The target is a PRC-barrel domain-containing protein from Methanobacteriaceae. Its site spans helices, strands and loops, mixing hydrophobic patches with charged side chains.

Target sequence: MRATELKKMVVLDNRDVEIGKVSDICIDLDKFKVENILVSTGGFFSTKYYILNMEDLAEINNSIQLKCLEEDIDQLSDLELKNSAYESYFFNDLQNIYVVSADAVTVGPVKELCIDLIELTFKIIIESTHGKFSKNDYFMIHQDDISDIREFIILKLKKDEIKQKTKEYDVKKC

Starting 82-residue minibinder: SRSFARRMERVLERIQELLKRNGIDNPEVRSRLRKLEVLLRRYERIDDDGDDGDDDDEAREAREEFREVLRQLLEVMARANQ

The predicted pose of the binder on its target:
Amino acid sequence: MRATELKKMVVLDNRDVEIGKVSDICIDLDKFKVENILVSTGGFFSTKYYILNMEDLAEINNSIQLKCLEEDIDQLSDLELKNSAYESYFFNDLQNIYVVSADAVTVGPVKELCIDLIELTFKIIIESTHGKFSKNDYFMIHQDDISDIREFIILKLKKDEIKQKTKEYDVKKC
Amino acid sequence: SRSFARRMERVLERIQELLKRNGIDNPEVRSRLRKLEVLLRRYERIDDDGDDGDDDDEAREAREEFREVLRQLLEVMARANQ
Repeated sequence: MRATELKKMVVLDNRDVEIGKVSDICIDLDKFKVENILVSTGGFFSTKYYILNMEDLAEINNSIQLKCLEEDIDQLSDLELKNSAYESYFFNDLQNIYVVSADAVTVGPVKELCIDLIELTFKIIIESTHGKFSKNDYFMIHQDDISDIREFIILKLKKDEIKQKTKEYDVKKC
Repeated sequence: SRSFARRMERVLERIQELLKRNGIDNPEVRSRLRKLEVLLRRYERIDDDGDDGDDDDEAREAREEFREVLRQLLEVMARANQ
């Protein structure tokens, strides 16, 4: 499932009460796992946020079903959310990160995550920079392809190795 | 906090190693690298002062500016390799 598909999904508690929509996805860059979803509500005076562990989700179909009630979930203010984002990695922040090959060629920015909802693992989808790198618009990188990941991504692969790998990638198969 | 500053120090070291290994050195690259170093030193000074009030906003701005300059450097590198 694409991260952008998971975002905006309606979240229901265990009594089918809508508690909000997915606004972001929290990831672990060391384990390459999806840890949490960030859920936002349409509060009258302020937006309220919930951080939900993936293990607390019962089903993910057209909507997300929780195993628990809304009152069993800790709420976050806007300030607490900003502080949490400071210590954690969110998909929305990852989309501003550029990817560089082992031979110092800028490939492009992160576009998407391809999420395995069973294993809670993800692969990173990169958008090619204006056709300068590849004819393909997108390509997928795996954890094993990454040399370093923080404020930008350094791959173990050289430009030509990446181009070979991306020839058959189709974002729709995610 | 010290976590961000250490990550940025590591980022600078890694990108400098990458540039040296590939023989990339030009005025635009050097200019962005110097600016990143200045921003990192500024962030480290803000973080060391321990004032959480206004310093949180200043630290956030320094991080955002660091990311923007890093993005510019990566764009320069893309042009240099064509």

Every structure here, and every gain, loss or tie, is computed rather than measured. Each variant swaps binder residues in the parent sequence, the best design so far.

## Positions 18 and 63

Does L18M+R63L reduce affinity for the target?

Result: Yes, predicted affinity drops. In the parent, Leu18 rests against target Ala102 and Ala104, while Arg63 hydrogen-bonds to target Tyr86. The variant cannot be placed reliably, and neither swap can be singled out.

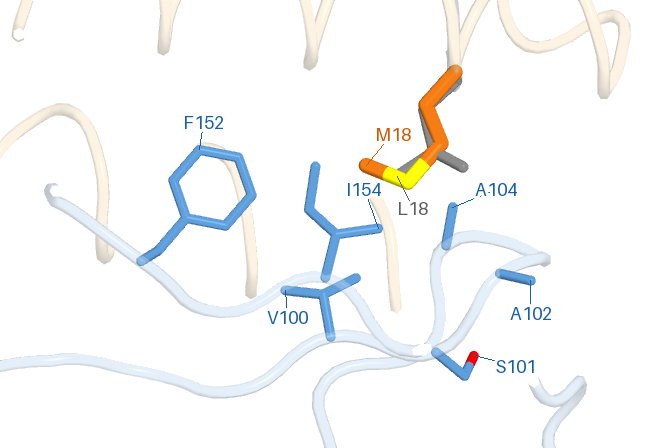
L18M near target Ala102 and Ala104, with the old side chain gray, the new one orange and target residues blue. Here and below, any dashes link polar atoms that lie close in one sampled model; only those that persist from model to model count as bonds in the text.

## Positions 43 and 74

Is Y43V+L74V at least as good as the parent sequence?

Result: Yes, it is predicted to match it. Position 43 stays out of steady contact. Val74 trades target Val100 for Thr106 but keeps Tyr98, Phe152 and the backbone hydrogen bond to Thr106, so a smaller hydrophobic residue seems sufficient.

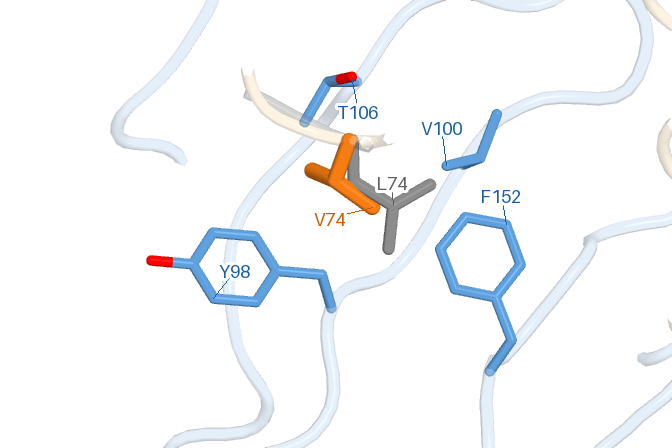
L74V among target Tyr98, Val100, Thr106 and Phe152.

## Positions 8 and 11

Any binding benefit from M8L+V11S?

Result: Yes, a large predicted benefit. Leu8 meets target Glu151, where methionine had no lasting contact. Val11 lay against target Glu151 and Phe152; Ser11 hydrogen-bonds to the Glu151 backbone, which valine's side chain cannot do. Either swap could be responsible, and both enter the parent sequence.

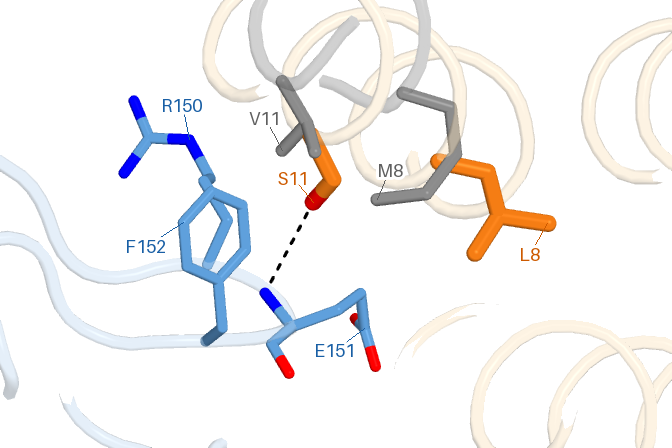
M8L+V11S beside target Glu151 and Phe152.

## Position 22

Does N22P weaken binding?

Result: Yes, sharply, in the prediction. Asn22 hydrogen-bonds to the backbone of target Ala102 and touches Asp103 and Ala104. Proline cannot donate that bond and may distort helix 1. No dependable binding pose emerges.

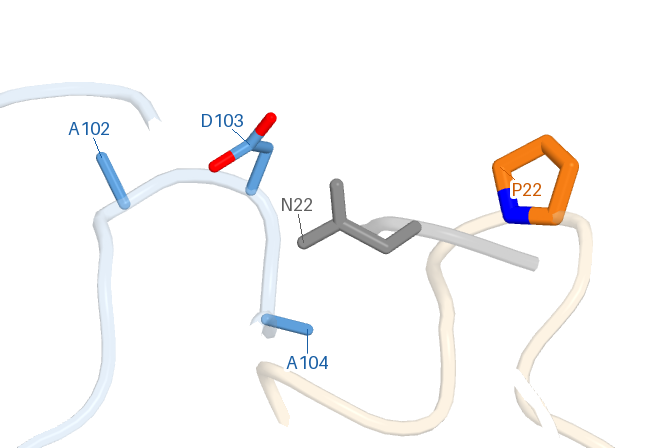
N22P laid onto the parent's pose, near target Ala102, Asp103 and Ala104.

## Position 75

Can E75V hold its own against the parent?

Result: Yes, it is a predicted tie. Glu75 hydrogen-bonds to target Tyr98 and His130, whereas valine makes no consistent contact. Those bonds appear dispensable.

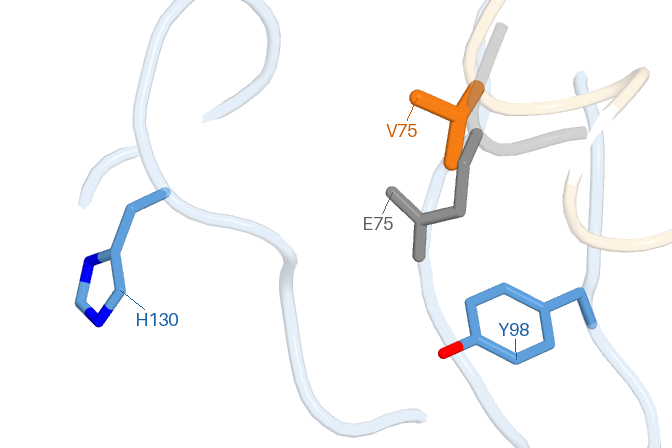
E75V near target Tyr98 and His130.

## Positions 7 and 70

Is anything gained from R7L+L70E?

Result: No, it is a major predicted liability. Arg7 had a salt bridge to target Glu151, a hydrogen bond to the Tyr86 backbone and contact with Tyr89. Leu70 covered target Glu151 and Phe152. The new pose is uncertain, but losing a positive charge and adding a negative one near Glu151 could each hurt.

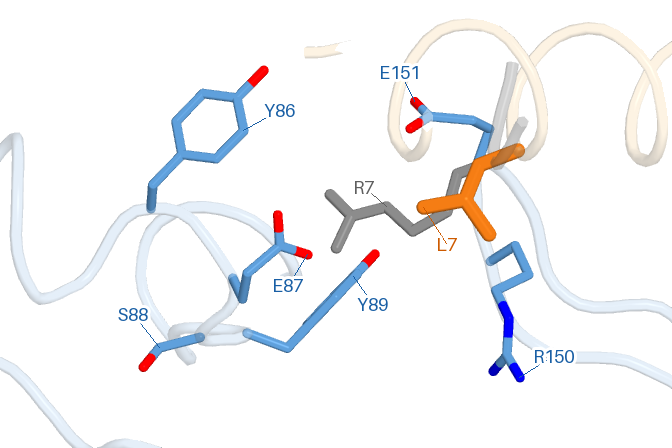
R7L near target Tyr86, Tyr89 and Glu151.

## Positions 53 and 57

Does G53L+D57N cost affinity?

Result: No, predicted affinity holds level. Leu53 reaches target Leu79 and Lys82, which glycine did not, while Asn57 gives up aspartate's faint contact with Lys82. This edge of the site may matter little.

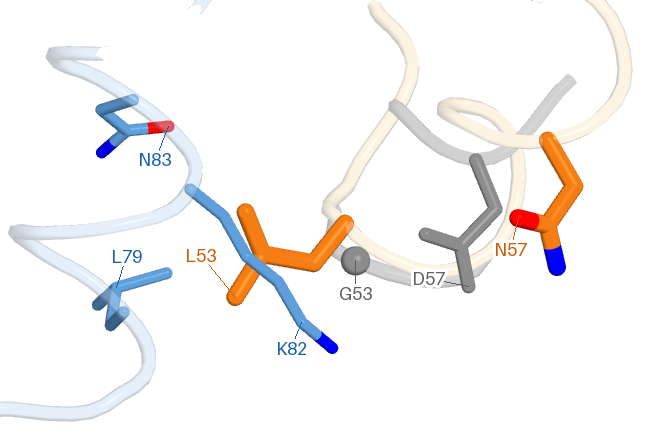
G53L+D57N near target Leu79 and Lys82.

## Position 18

Does L18F measure up to the parent?

Result: No, it is predicted to fall far short. Phenylalanine keeps leucine's contacts with target Val100, Ala102 and Ala104 and adds Ile154. However, binder Ser11 and Arg63 both lose hold of target Glu151, suggesting that the bulky ring shifts the binder.

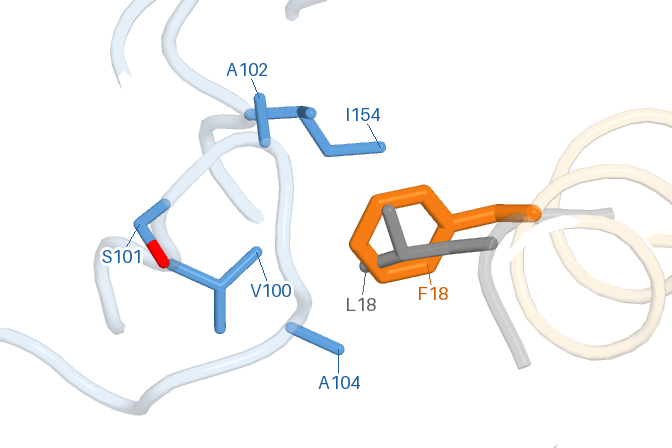
L18F among target Val100, Ala102, Ala104 and Ile154.

## Position 24

Does I24L help binding?

Result: Neither help nor harm is predicted. Both side chains only graze target Ala104 from a binder loop, so their different branching probably counts for little.

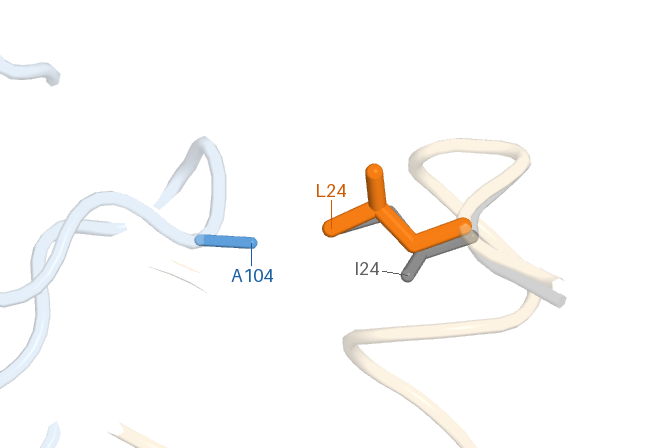
I24L beside target Ala104.

## Position 78

Does A78S lower affinity?

Result: No, it raises predicted affinity. Alanine only brushed target Thr106 and His130. Serine sits against target Val105 and Thr106 and hydrogen-bonds to the Thr106 backbone, while binder Met77 gains contact with target Val100. A small hydroxyl seems well suited to this exposed backbone, and A78S joins the parent sequence.

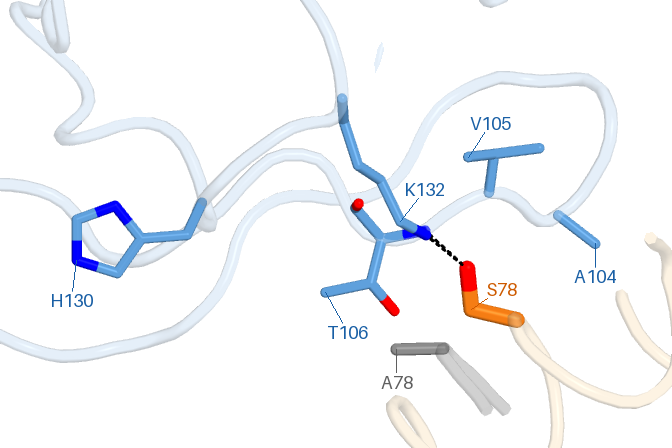
A78S near target Val105, Thr106 and His130.

## Position 67

Is R67L as good as the updated parent?

Result: No, it is predicted to fall short. Arg67 forms a salt bridge with target Glu151 and hydrogen-bonds to the Asp93 backbone. Leucine merely leans on Glu151, so this acidic patch probably needs more than hydrophobic contact.

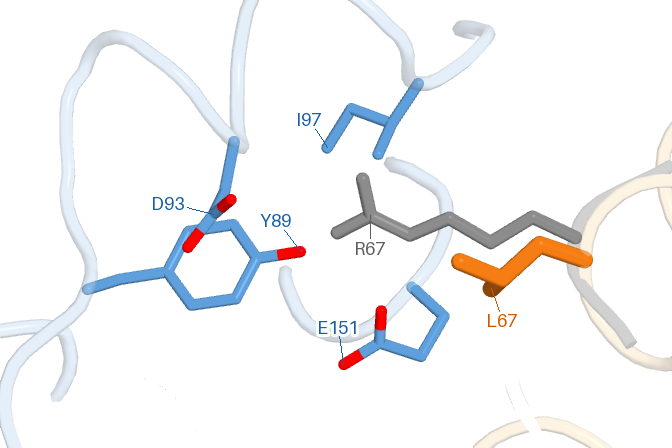
R67L near target Asp93 and Glu151.

## Position 10

Any binding benefit from R10E?

Result: Yes, a predicted benefit. Arg10 sat close to target Arg150, positive against positive. Glutamate turns that likely repulsion into a salt bridge, and binder Arg67 gains another with target Asp93. R10E is carried forward.

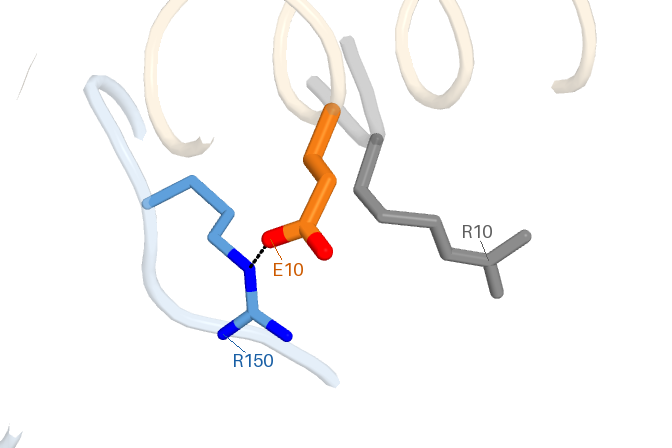
R10E facing target Arg150.

## Position 63

Does R63H reduce affinity?

Result: No, the prediction is about unchanged. Salt bridges to target Asp93 and Glu151 give way to a hydrogen bond from histidine to Glu151. A polar partner may be enough here.

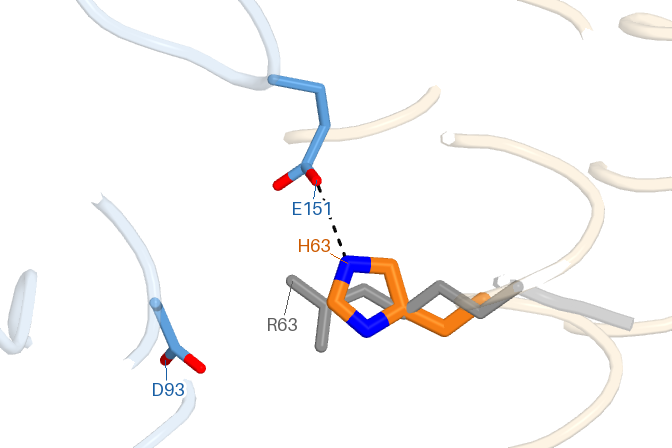
R63H near target Asp93 and Glu151.

## Position 14

Does R14M keep pace with the parent?

Result: Yes, it is predicted to draw level. Arg14 pairs with target Asp148 but also lies near the like-charged Arg150. Methionine sheds both charge interactions and nestles against target Asp148, Arg150, Phe152 and Ile154, plausibly an even trade.

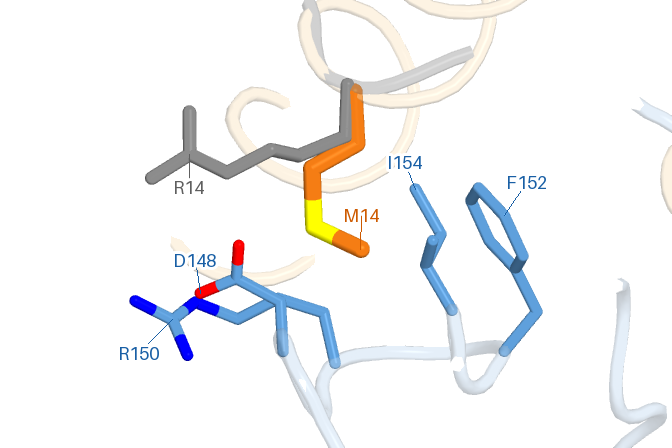
R14M among target Asp148, Arg150, Phe152 and Ile154.

## Position 74

Is there any advantage to L74F?

Result: None; it is a predicted liability. Phenylalanine retains target Val100 and Phe152 and adds packing with Tyr98 and Thr106. Yet binder Met77 loses target Val100, and binder Arg14 loses target Phe152. Since valine was tolerated here, crowding is a reasonable explanation.

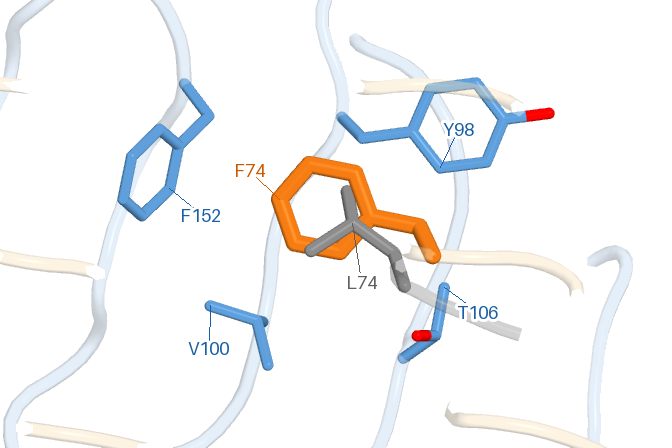
L74F among target Tyr98, Val100, Thr106 and Phe152.

## Position 71

Does R71P weaken binding?

Result: Yes, binding is predicted to weaken. Both residues touch target Tyr98, but proline may kink helix 3. That would fit the salt bridges lost elsewhere, from binder Arg7 to target Asp93 and from binder Arg63 to target Glu151.

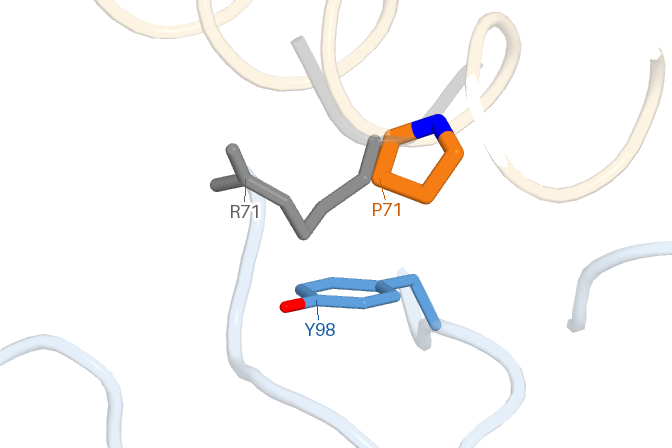
R71P beside target Tyr98.

## Position 67 again

Does R67Y clear the bar set by the parent?

Result: No, it is predicted to fall below it. Tyrosine hydrogen-bonds to target Glu151 but forfeits arginine's salt bridges to both Glu151 and Asp93. Together with R67L, this points to a need for positive charge.

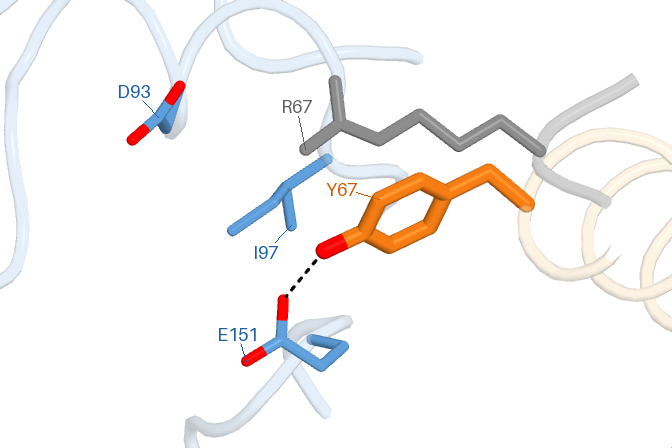
R67Y near target Asp93 and Glu151.

## Position 75 again

Any binding benefit from E75R?

Result: No, a loss is predicted. In this parent, Glu75 only skims target Thr106, and arginine skims Tyr98 as well. Binder Arg7 and Arg67 lose their salt bridges to target Asp93, but the local contacts do not explain why.

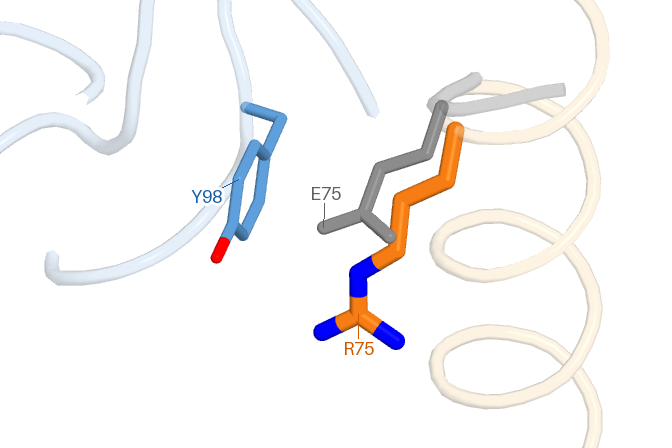
E75R near target Tyr98.

## What this target wants

The best design carries M8L+R10E+V11S+A78S. It is predicted to bind far better than the start, with a confidently modelled interface.

Final sequence: SRSFARRLEESLERIQELLKRNGIDNPEVRSRLRKLEVLLRRYERIDDDGDDGDDDDEAREAREEFREVLRQLLEVMSRANQ

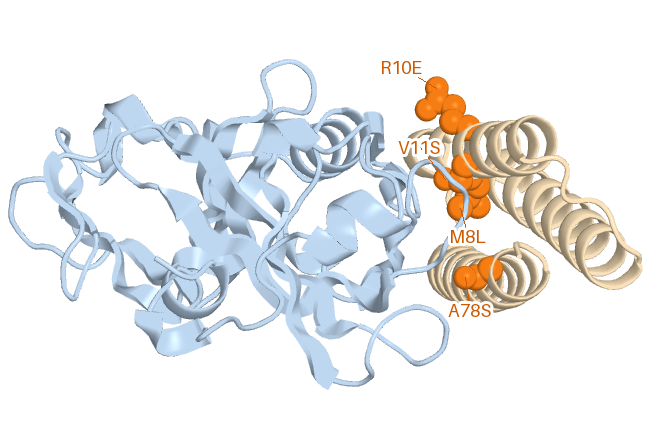
The final complex, with the target pale blue, the binder pale orange and side chains that differ from the start as orange spheres.

The predictions favor complementary charges: arginine at binder position 67 for the target's Asp93 and Glu151, and glutamate at 10 for the target's Arg150. Binder Arg7 and Arg63 join the acidic patch, although 63 accepts histidine and Arg7 was never changed alone.

They also favor small hydrogen-bond donors facing target backbone: serine at 78 for Thr106 and, as part of a pair with binder Leu8, serine at 11 for Glu151. Binder Asn22 is worth keeping beside target Asp103 and Ala104.

Around the target's Val100, Ala104 and Phe152, the modelled interface rests on medium-sized hydrophobic side chains, including binder Leu18, Leu70 and Leu74. The predictions argue against phenylalanine at 18 or 74, proline at helical positions 22 and 71, leucine or tyrosine at 67, and arginine at 75. Touching more target residues is not enough if the extra bulk unsettles the rest of the interface.